Scientist: The target is a PEBP family protein from Streptomyces. Where is the site?

Colleague: Mostly on loops, including a stretch near the N-terminus, with a mix of basic and nonpolar side chains. Every structure and binding outcome here is predicted, not measured.

Scientist: The target sequence is MAVMGKLLKNKRAGDEGLAWHAPNLAGANTLQLSSPDFAHEATIPTLHAGKRLGGQDLSPALAWDAAPAQTAQLLLVIEDPDAPTALPYNHGIALLDAALTGVPQGGLDAETPADGVRLLSSGSRRGYLGPAPIKGHGPHRYVFQLFALGKPLTIGKSDTVPDSAKPRAVLAAAGDVLARGRLDGFYERV

The 86-residue starting binder, our first parent sequence, is SLLAKVRRLVDRLPFTAREREAIFEALRELLKDVDIDEGEVSVDPERDGDTVAINVTVSVDGVDYPVAYLKASLAELEAFLEEVRR

The two are predicted to dock like this:
């Protein structure tokens, strides 16, 4: 029966909910986001995976070309669109100083962030959370998304993003994207 | 066990007894290969008319691990329960 097959599979979040596909985050795909730790569409080394998987929750290094001169702030969003959730699962979200052209390994740590990095709440914690997909669920994508914002991000009538802000509220409040870049990594538990 | 915790949480969901049975049987199948056996479990329902969405999350040391996402109509859950009971 078709209903048995449908109910025997987890529903994946899917691409539609990625920050990358939000209309308010549309913009020129002109930031060249990369990592010295893994190539676009390659496997993320286990060092950067979750501690429960023998990794270290160590954020990978990231690099990009200088953002447009008018950039007020950078927004970095790390999402798993293959998670068994209604929306992509957030693995990290941060505001970065506009002058930065990279983040070193471990620079997305909540207790010892790199200079110019402000970690926001990802839901359950603050800071980079490494890949931890369900065993046997197949490969998951981990989508690193960087947005150059033409004005500082604010929520409501505040002149900033409050520490209590949830990731989806941050994404909904963002706009004026002058440039953006994307880097995809894969991780799988067999 | 994860399944025992899930059973207790499903039993408290705001659905009929028959609906809760169908939900649990579907979740049991989705969770059969999950290898997390510690932490706090949450079962979070959302209902929009006849559509039910259930998230199961395991929290270990403050980190949330989403382990199941069930989305189905009540009719689909009823058909599933009838099939499982054969």
């Amino acid at each position: 029966m078709a209903v048995m097959g449908k109910l025997l599979k987890n529903k994946r979040a899917g691409d539609e909910g990625l920050a990358w596909h939000a209309p308010n985050l549309a913009g020129a795909n002109t930031l060249q986001l990369s990592s010295p730790d893994f190539a676009h569409e390659a496997t993320i080394p286990t060092l950067h995976a979750g501690k429960r998987l023998g990794g270290q929750d160590l954020s990978p290094a990231l690099a990009w070309d200088a953002a447009p001169a008018q950039t007020a702030q950078l927004l970095l969003v790390i999402e798993d669109p293959d998670a068994p959730t209604a929306l992509p699962y957030n693995h990290g979200i941060a505001l970065l100083d506009a002058a930065l052209t990279g983040v070193p390994q471990g620079g997305l740590d909540a207790e010892t962030p790199a200079d110019g990095v402000r970690l926001l709440s990802s839901g359950s914690r603050r800071g980079y959370l490494g890949p931890a997909p369900i065993k046997g669920h197949g490969p998951h994508r981990y989508v690193f998304q960087l947005f150059a914002l033409g004005k500082p991000l604010t929520i409501g009538k505040s002149d900033t993003v409050p520490d209590s802000a949830k990731p989806r509220a941050v994404l909904a409040a963002a706009g004026d994207v002058l440039a953006r870049g994307r880097l995809d990594g894969f991780y799988e538990r067999v | 066990s994860l399944l025992a915790k899930v059973r207790r949480l499903v039993d408290r969901l705001p659905f009929t007894a028959r609906e809760r049975e169908a939900i649990f049987e579907a979740l049991r199948e989705l969770l059969k290969d999950v290898d997390i056996d510690e932490g706090e479990v949450s079962v979070d329902p959302e209902r929009d008319g006849d559509t039910v969405a259930i998230n199961v999350t395991v929290s270990v040391d403050g980190v949330d691990y989403p382990v199941a996402y069930l989305k189905a109509s009540l009719a689909e859950l009823e058909a599933f329960l009838e099939e499982v009971r054969r």

Mutations are always in the binder, and the residues they touch are the target's. Take L30->M/E38->L/A68->R. Helix residue L30 rests on L8, K9 and N10, loop residue E38 pairs with R52, and A68 grazes N10 and P84. Is predicted binding diminished?

Colleague: Yes, greatly, and no reliable complex emerges. Removing an acid and adding arginine may suit this basic site poorly, but the three effects can't be separated.

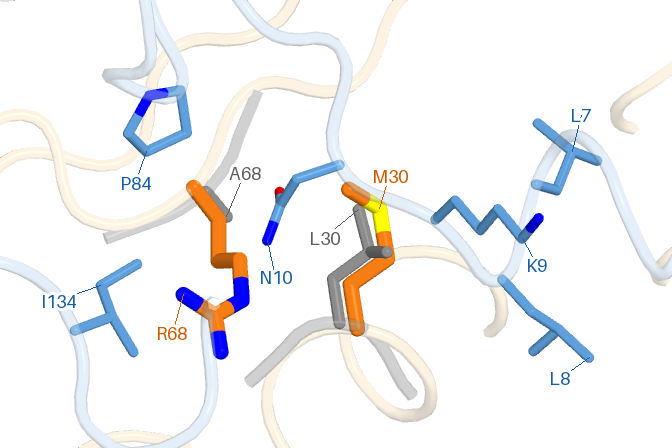
L30->M and A68->R overlaid on the parent pose near target L8, N10 and P84, with old side chains gray, new ones orange and target residues blue. Dashes in these pictures mark polar contacts in a single prediction; the text counts only contacts that most of the models share.

Scientist: Y65, in the third strand, lies against R52 and A132. Good or bad for binding: Y65->Q?

Colleague: Bad, in the prediction. Glutamine still touches A132 and hydrogen-bonds to its backbone, but leaves R52, and E38's salt bridge also goes. The ring may help position that arginine.

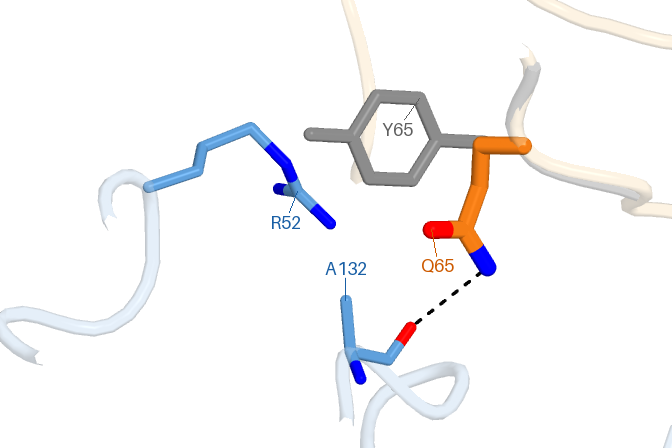
Y65->Q with target R52 and A132.

Scientist: Loop residue D35 forms a salt bridge with R189. Explain what D35->S/Y65->D, also replacing that ring on R52, does to binding.

Colleague: It severely impairs predicted binding, leaving the placement uncertain. Losing either the charge pair or the ring could be responsible.

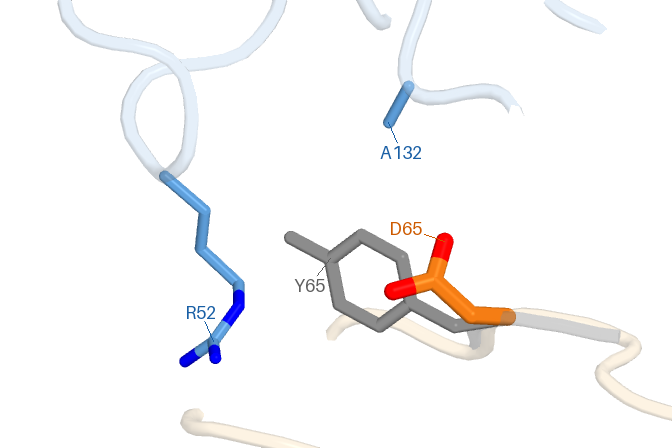
Y65->D overlaid on the parent pose by target R52 and A132.

Scientist: F80, in the third helix, packs against M4 and L8. What does F80->S do to the strength of the complex?

Colleague: It is expected to weaken it sharply, and no dependable pose remains. This parent sequence seems to rely on that nonpolar contact, which little serine can't supply.

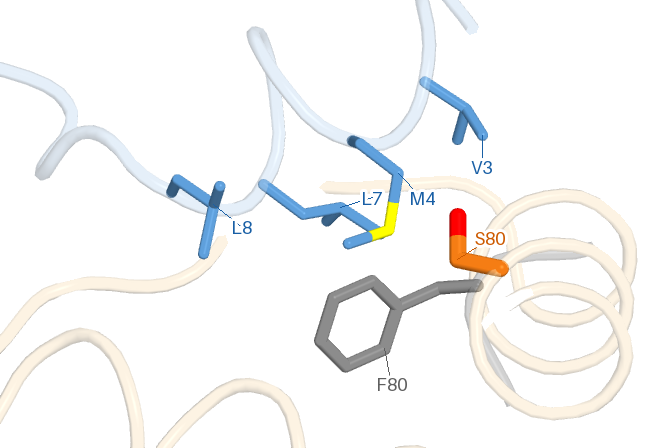
F80->S overlaid on the parent pose by target M4 and L8.

Scientist: Besides D35 on R189 and F80 on M4 and L8, there is E83 on M4. Is D35->S/F80->L/E83->K an improvement over the parent sequence?

Colleague: No, a big predicted step backward, with no settled pose. Leucine stays nonpolar, but two acids go and a lysine arrives, perhaps unwelcome near a basic target surface.

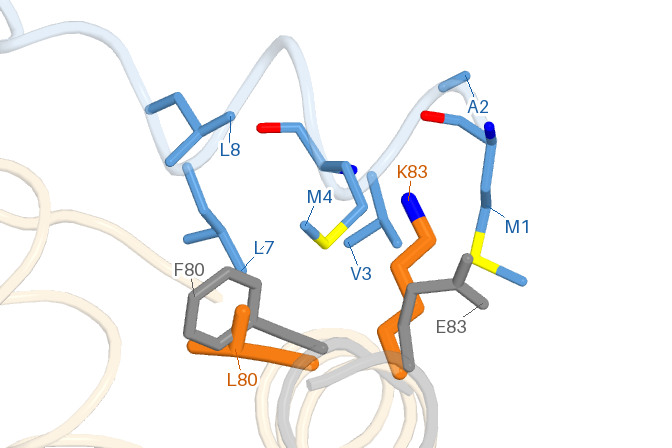
F80->L and E83->K overlaid on the parent pose near target M4 and L8.

Scientist: Strand residue Y69 hydrogen-bonds with N10 and K11 and packs against K11, P84, T85 and A86. L70 has no lasting contact, and E76 brushes L7. Predict the consequence of Y69->W/L70->M/E76->D for engagement.

Colleague: Probably much weaker engagement, as the prediction can't place the binder reliably. The larger ring might disturb that closely contacted spot, though nothing isolates it.

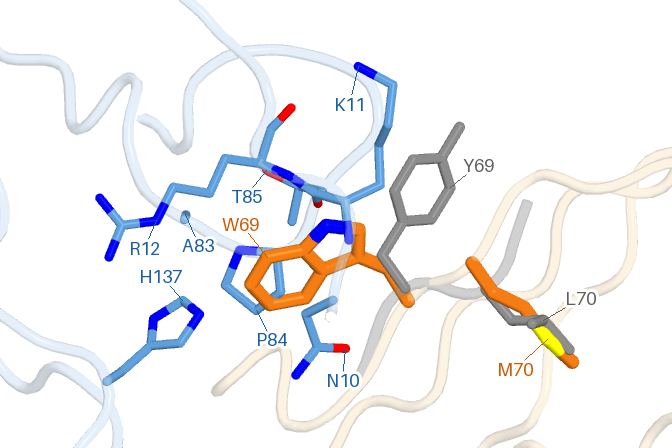
Y69->W and L70->M overlaid on the parent pose near target N10, K11 and P84.

Scientist: Is binding diminished by D35->Q alone, at the salt bridge to R189?

Colleague: Yes, heavily in the model, with no trustworthy pose. Glutamine is longer and neutral, suggesting that R189 wants a charged partner here.

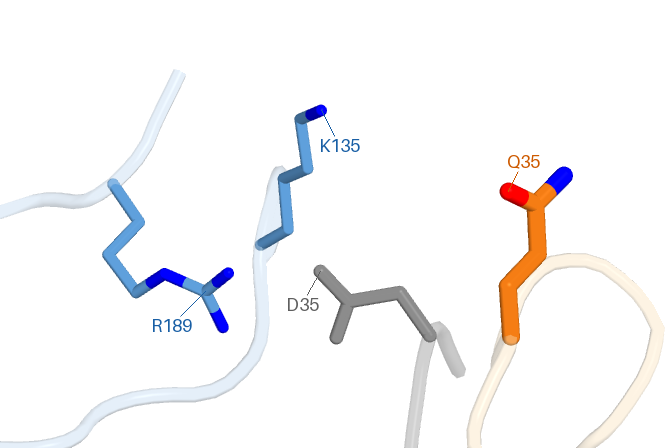
D35->Q overlaid on the parent pose by target K135 and R189.

Scientist: Strand residue D64 makes a backbone hydrogen bond to Y89 and touches S124. Good or bad: D64->E?

Colleague: Neither, by prediction, so the parent sequence stays. The S124 contact goes, but the charge and the Y89 bond remain, which apparently suffices.

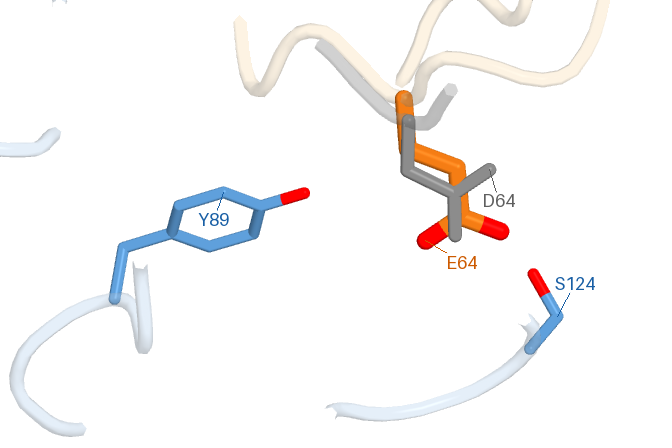
D64->E with target Y89 and S124.

Scientist: V60, in the second strand, barely reaches R52, F80 covers M4 and L8, and V84 has no persistent contact. Explain what V60->E/F80->S/V84->I does.

Colleague: It enhances predicted binding and becomes the parent sequence. E60 takes over the R52 salt bridge from E38, and D35 gains a backbone hydrogen bond to R52. S80 only skims M4 and L8, and I84 skims M1. Since F80->S alone fares so badly, its companions presumably compensate, plausibly through the new charge pair.

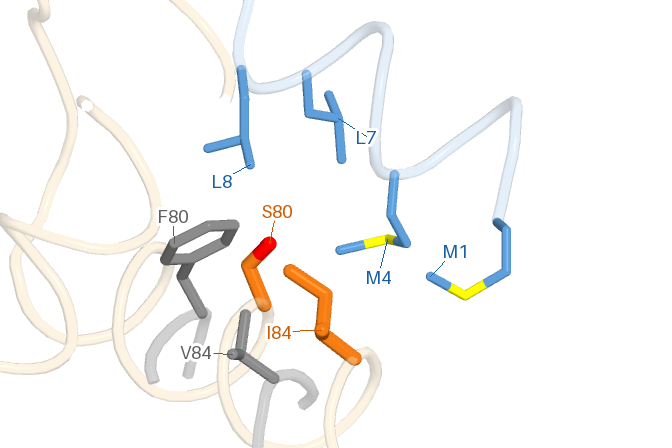
F80->S and V84->I with target M1, M4 and L8.

Scientist: D64 still contacts Y89 and S124. What does D64->G do to the complex?

Colleague: It weakens it greatly in the model, and the pose becomes doubtful. Glycine can make backbone bonds, but it removes the charge and may loosen the strand.

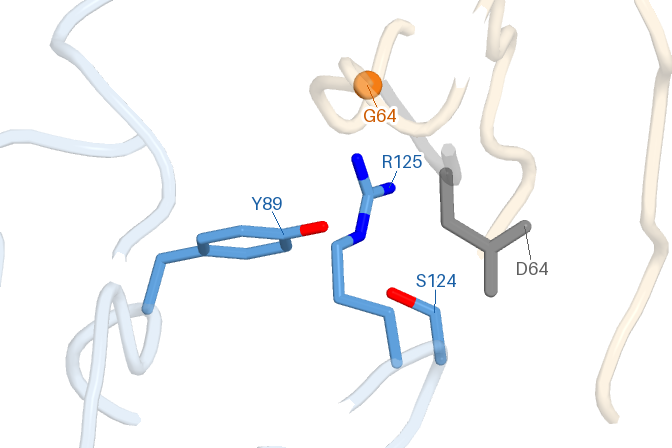
D64->G with target Y89, S124 and R125.

Scientist: Is D64->L/Y69->W an improvement? That changes the residue on Y89 and S124, and the ring on K11 and P84 through A86.

Colleague: No, it's a predicted step backward. Both positions keep their contacts, while V67 gains a backbone bond to N10 and E76 meets L7. The contacts don't explain the decline.

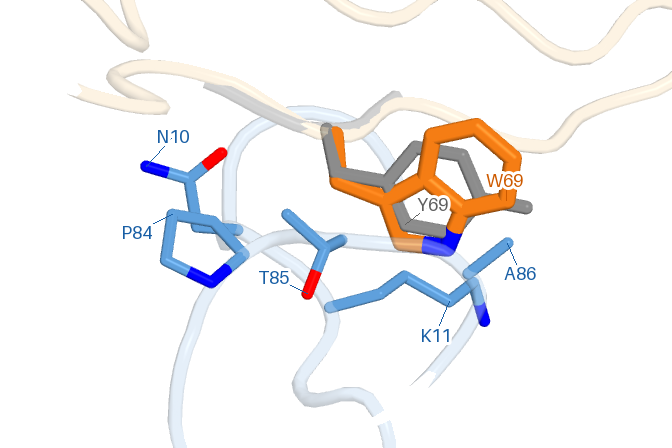
Y69->W with target N10, K11, P84, T85 and A86.

Scientist: D35 now holds both R52 and R189, and Y69 spans N10, K11 and P84 through A86. Predict the consequence of D35->K/Y69->S.

Colleague: Probably far weaker engagement, without a credible pose. Lysine could repel the arginines, and serine gives up the ring's broad surface.

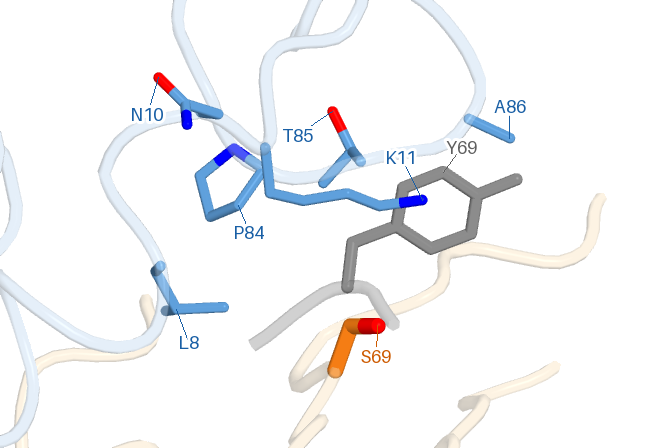
Y69->S with target K11, P84, T85 and A86.

Scientist: P66 sits against T85 and Y89, while E83 now just brushes M1. Is binding diminished in P66->S/E83->R?

Colleague: Yes, the predicted loss is large and the placement unclear. Proline's rigid, nonpolar ring may be missed, or the added positive charge may hurt.

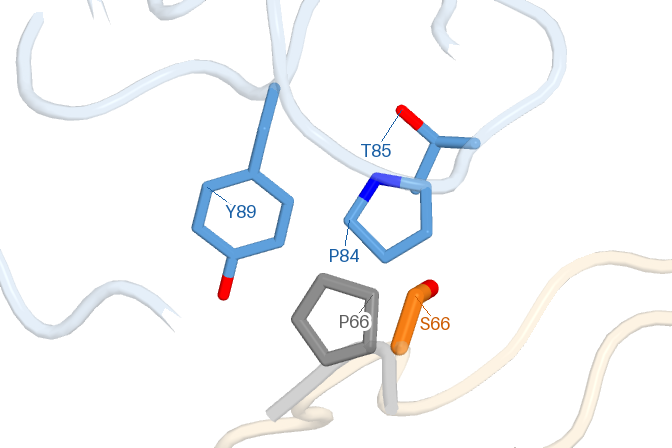
P66->S overlaid on the parent pose by target T85 and Y89.

Scientist: D35, I36 and E60 all contact R52, and D35 also holds R189. Good or bad: D35->N/I36->L/E60->Y?

Colleague: Very bad, computationally, with no convincing complex. Both salt-bridging acids disappear, a likely cause, although the leucine could contribute.

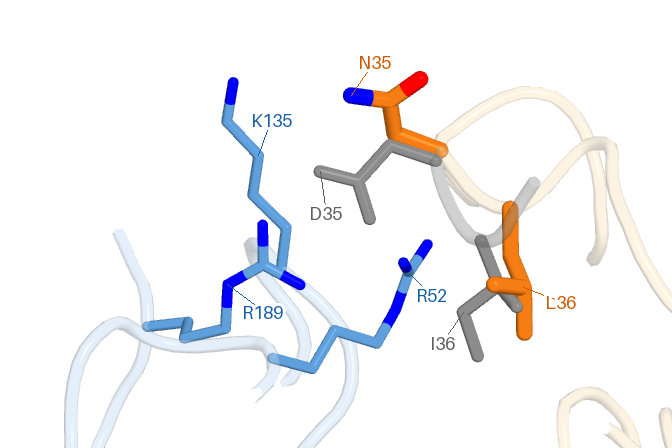
D35->N and I36->L overlaid on the parent pose near target R52 and R189.

Scientist: L30 now rests on K9 and N10, and D64 on Y89 and S124. Explain what L30->Q/D64->L does.

Colleague: It badly impairs modelled binding and leaves the pose unresolved. Position 30 may need a nonpolar side chain, but D64->L is also under suspicion.

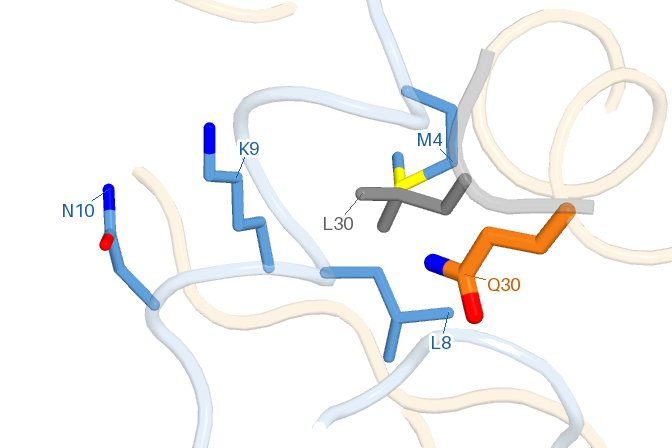
L30->Q with target L8, K9 and N10.

Scientist: At that same contact with K9 and N10, what does L30->V do to the complex?

Colleague: It is predicted to strengthen it, and is carried forward. Valine touches N10, while V67 gains a backbone bond to N10 and packs against I134. D35 loses its bond to R52. A smaller nonpolar residue may let the third strand settle closer.

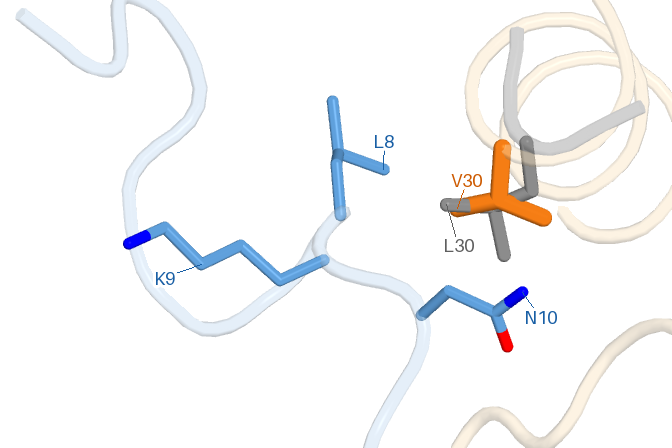
L30->V with target L8, K9 and N10.

Scientist: A68 lightly touches N10 and P84, and helix residue L77 has no regular contact. Is A68->E/L77->M an improvement?

Colleague: No, a major predicted setback, with no firm pose. Variants with arginine or glutamate at 68 both fare poorly, hinting at limited room, though neither mutation comes alone.

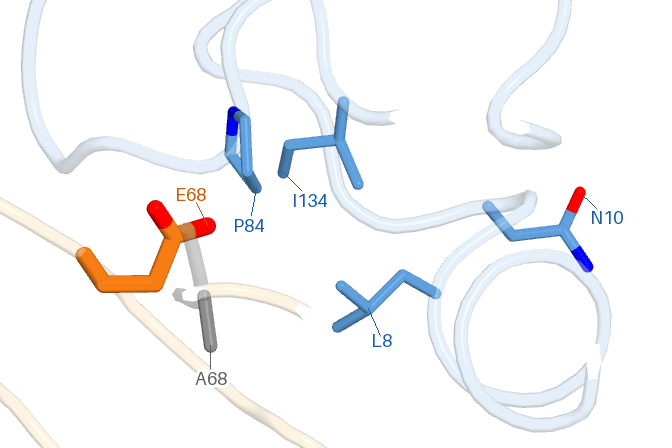
A68->E with target N10, P84 and I134.

Scientist: N55, in the second strand, barely reaches T85 and A86, and helix residue L74 has no stable contact. Predict the consequence of N55->Q/L74->F.

Colleague: Probably much stronger engagement, making this the parent sequence. Q55 hydrogen-bonds to the P84 backbone and packs against T85, presumably thanks to its extra length. F74 stays off the target, yet A72 and L77 now meet L8, and E83 meets L7. F74 may reposition the helix, so the credit can't be assigned.

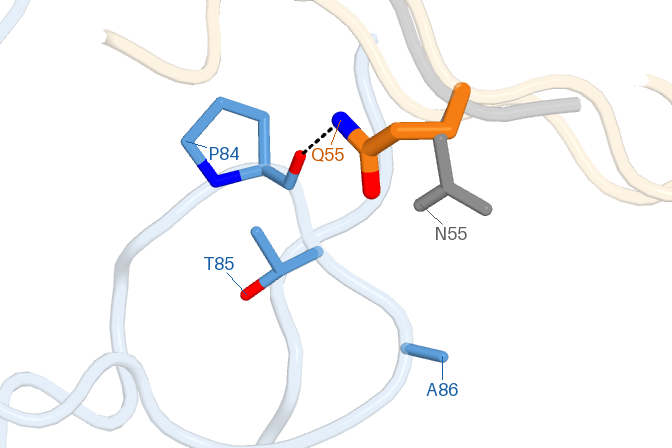
N55->Q with target P84, T85 and A86.

Scientist: Which design is best overall?

Colleague: That one, with a confidently modelled interface and far better predicted binding than the start. It carries L30->V/N55->Q/V60->E/L74->F/F80->S/V84->I and reads SLLAKVRRLVDRLPFTAREREAIFEALREVLKDVDIDEGEVSVDPERDGDTVAIQVTVSEDGVDYPVAYLKASFAELEASLEEIRR

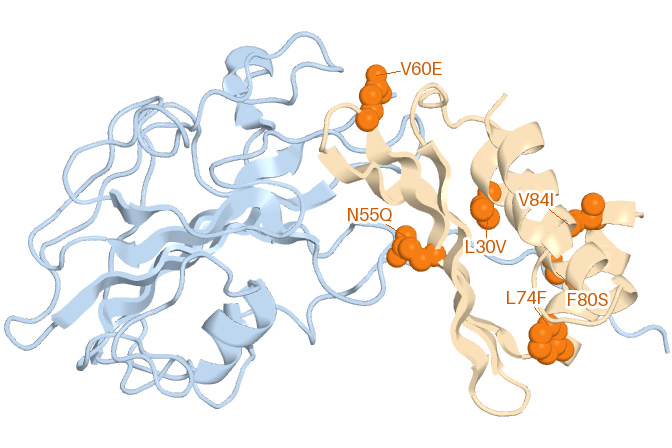
The final complex, with the target pale blue, the binder pale orange and side chains that differ from the start as orange spheres.

Scientist: What does this target want from a binder?

Colleague: The predictions favor acids facing its arginines: binder D35 for R189 and E60 for R52. The third strand carries much of the interface, with an acid at 64, tyrosines at 65 and 69, proline at 66, and backbone bonds to target Y89, N10 and K11. They also favor small, nonpolar valine at 30 and, alongside F74, glutamine at 55 reaching target P84. Binder A72, L77 and I84 offer nonpolar surfaces to target L7 and L8.

They argue against neutralizing D35, replacing the ring at 65, glycine at 64, and removing F80 without compensation. Less certainly, since those mutations come in groups, they discourage added positive charge, long side chains at 68 and replacing Y69.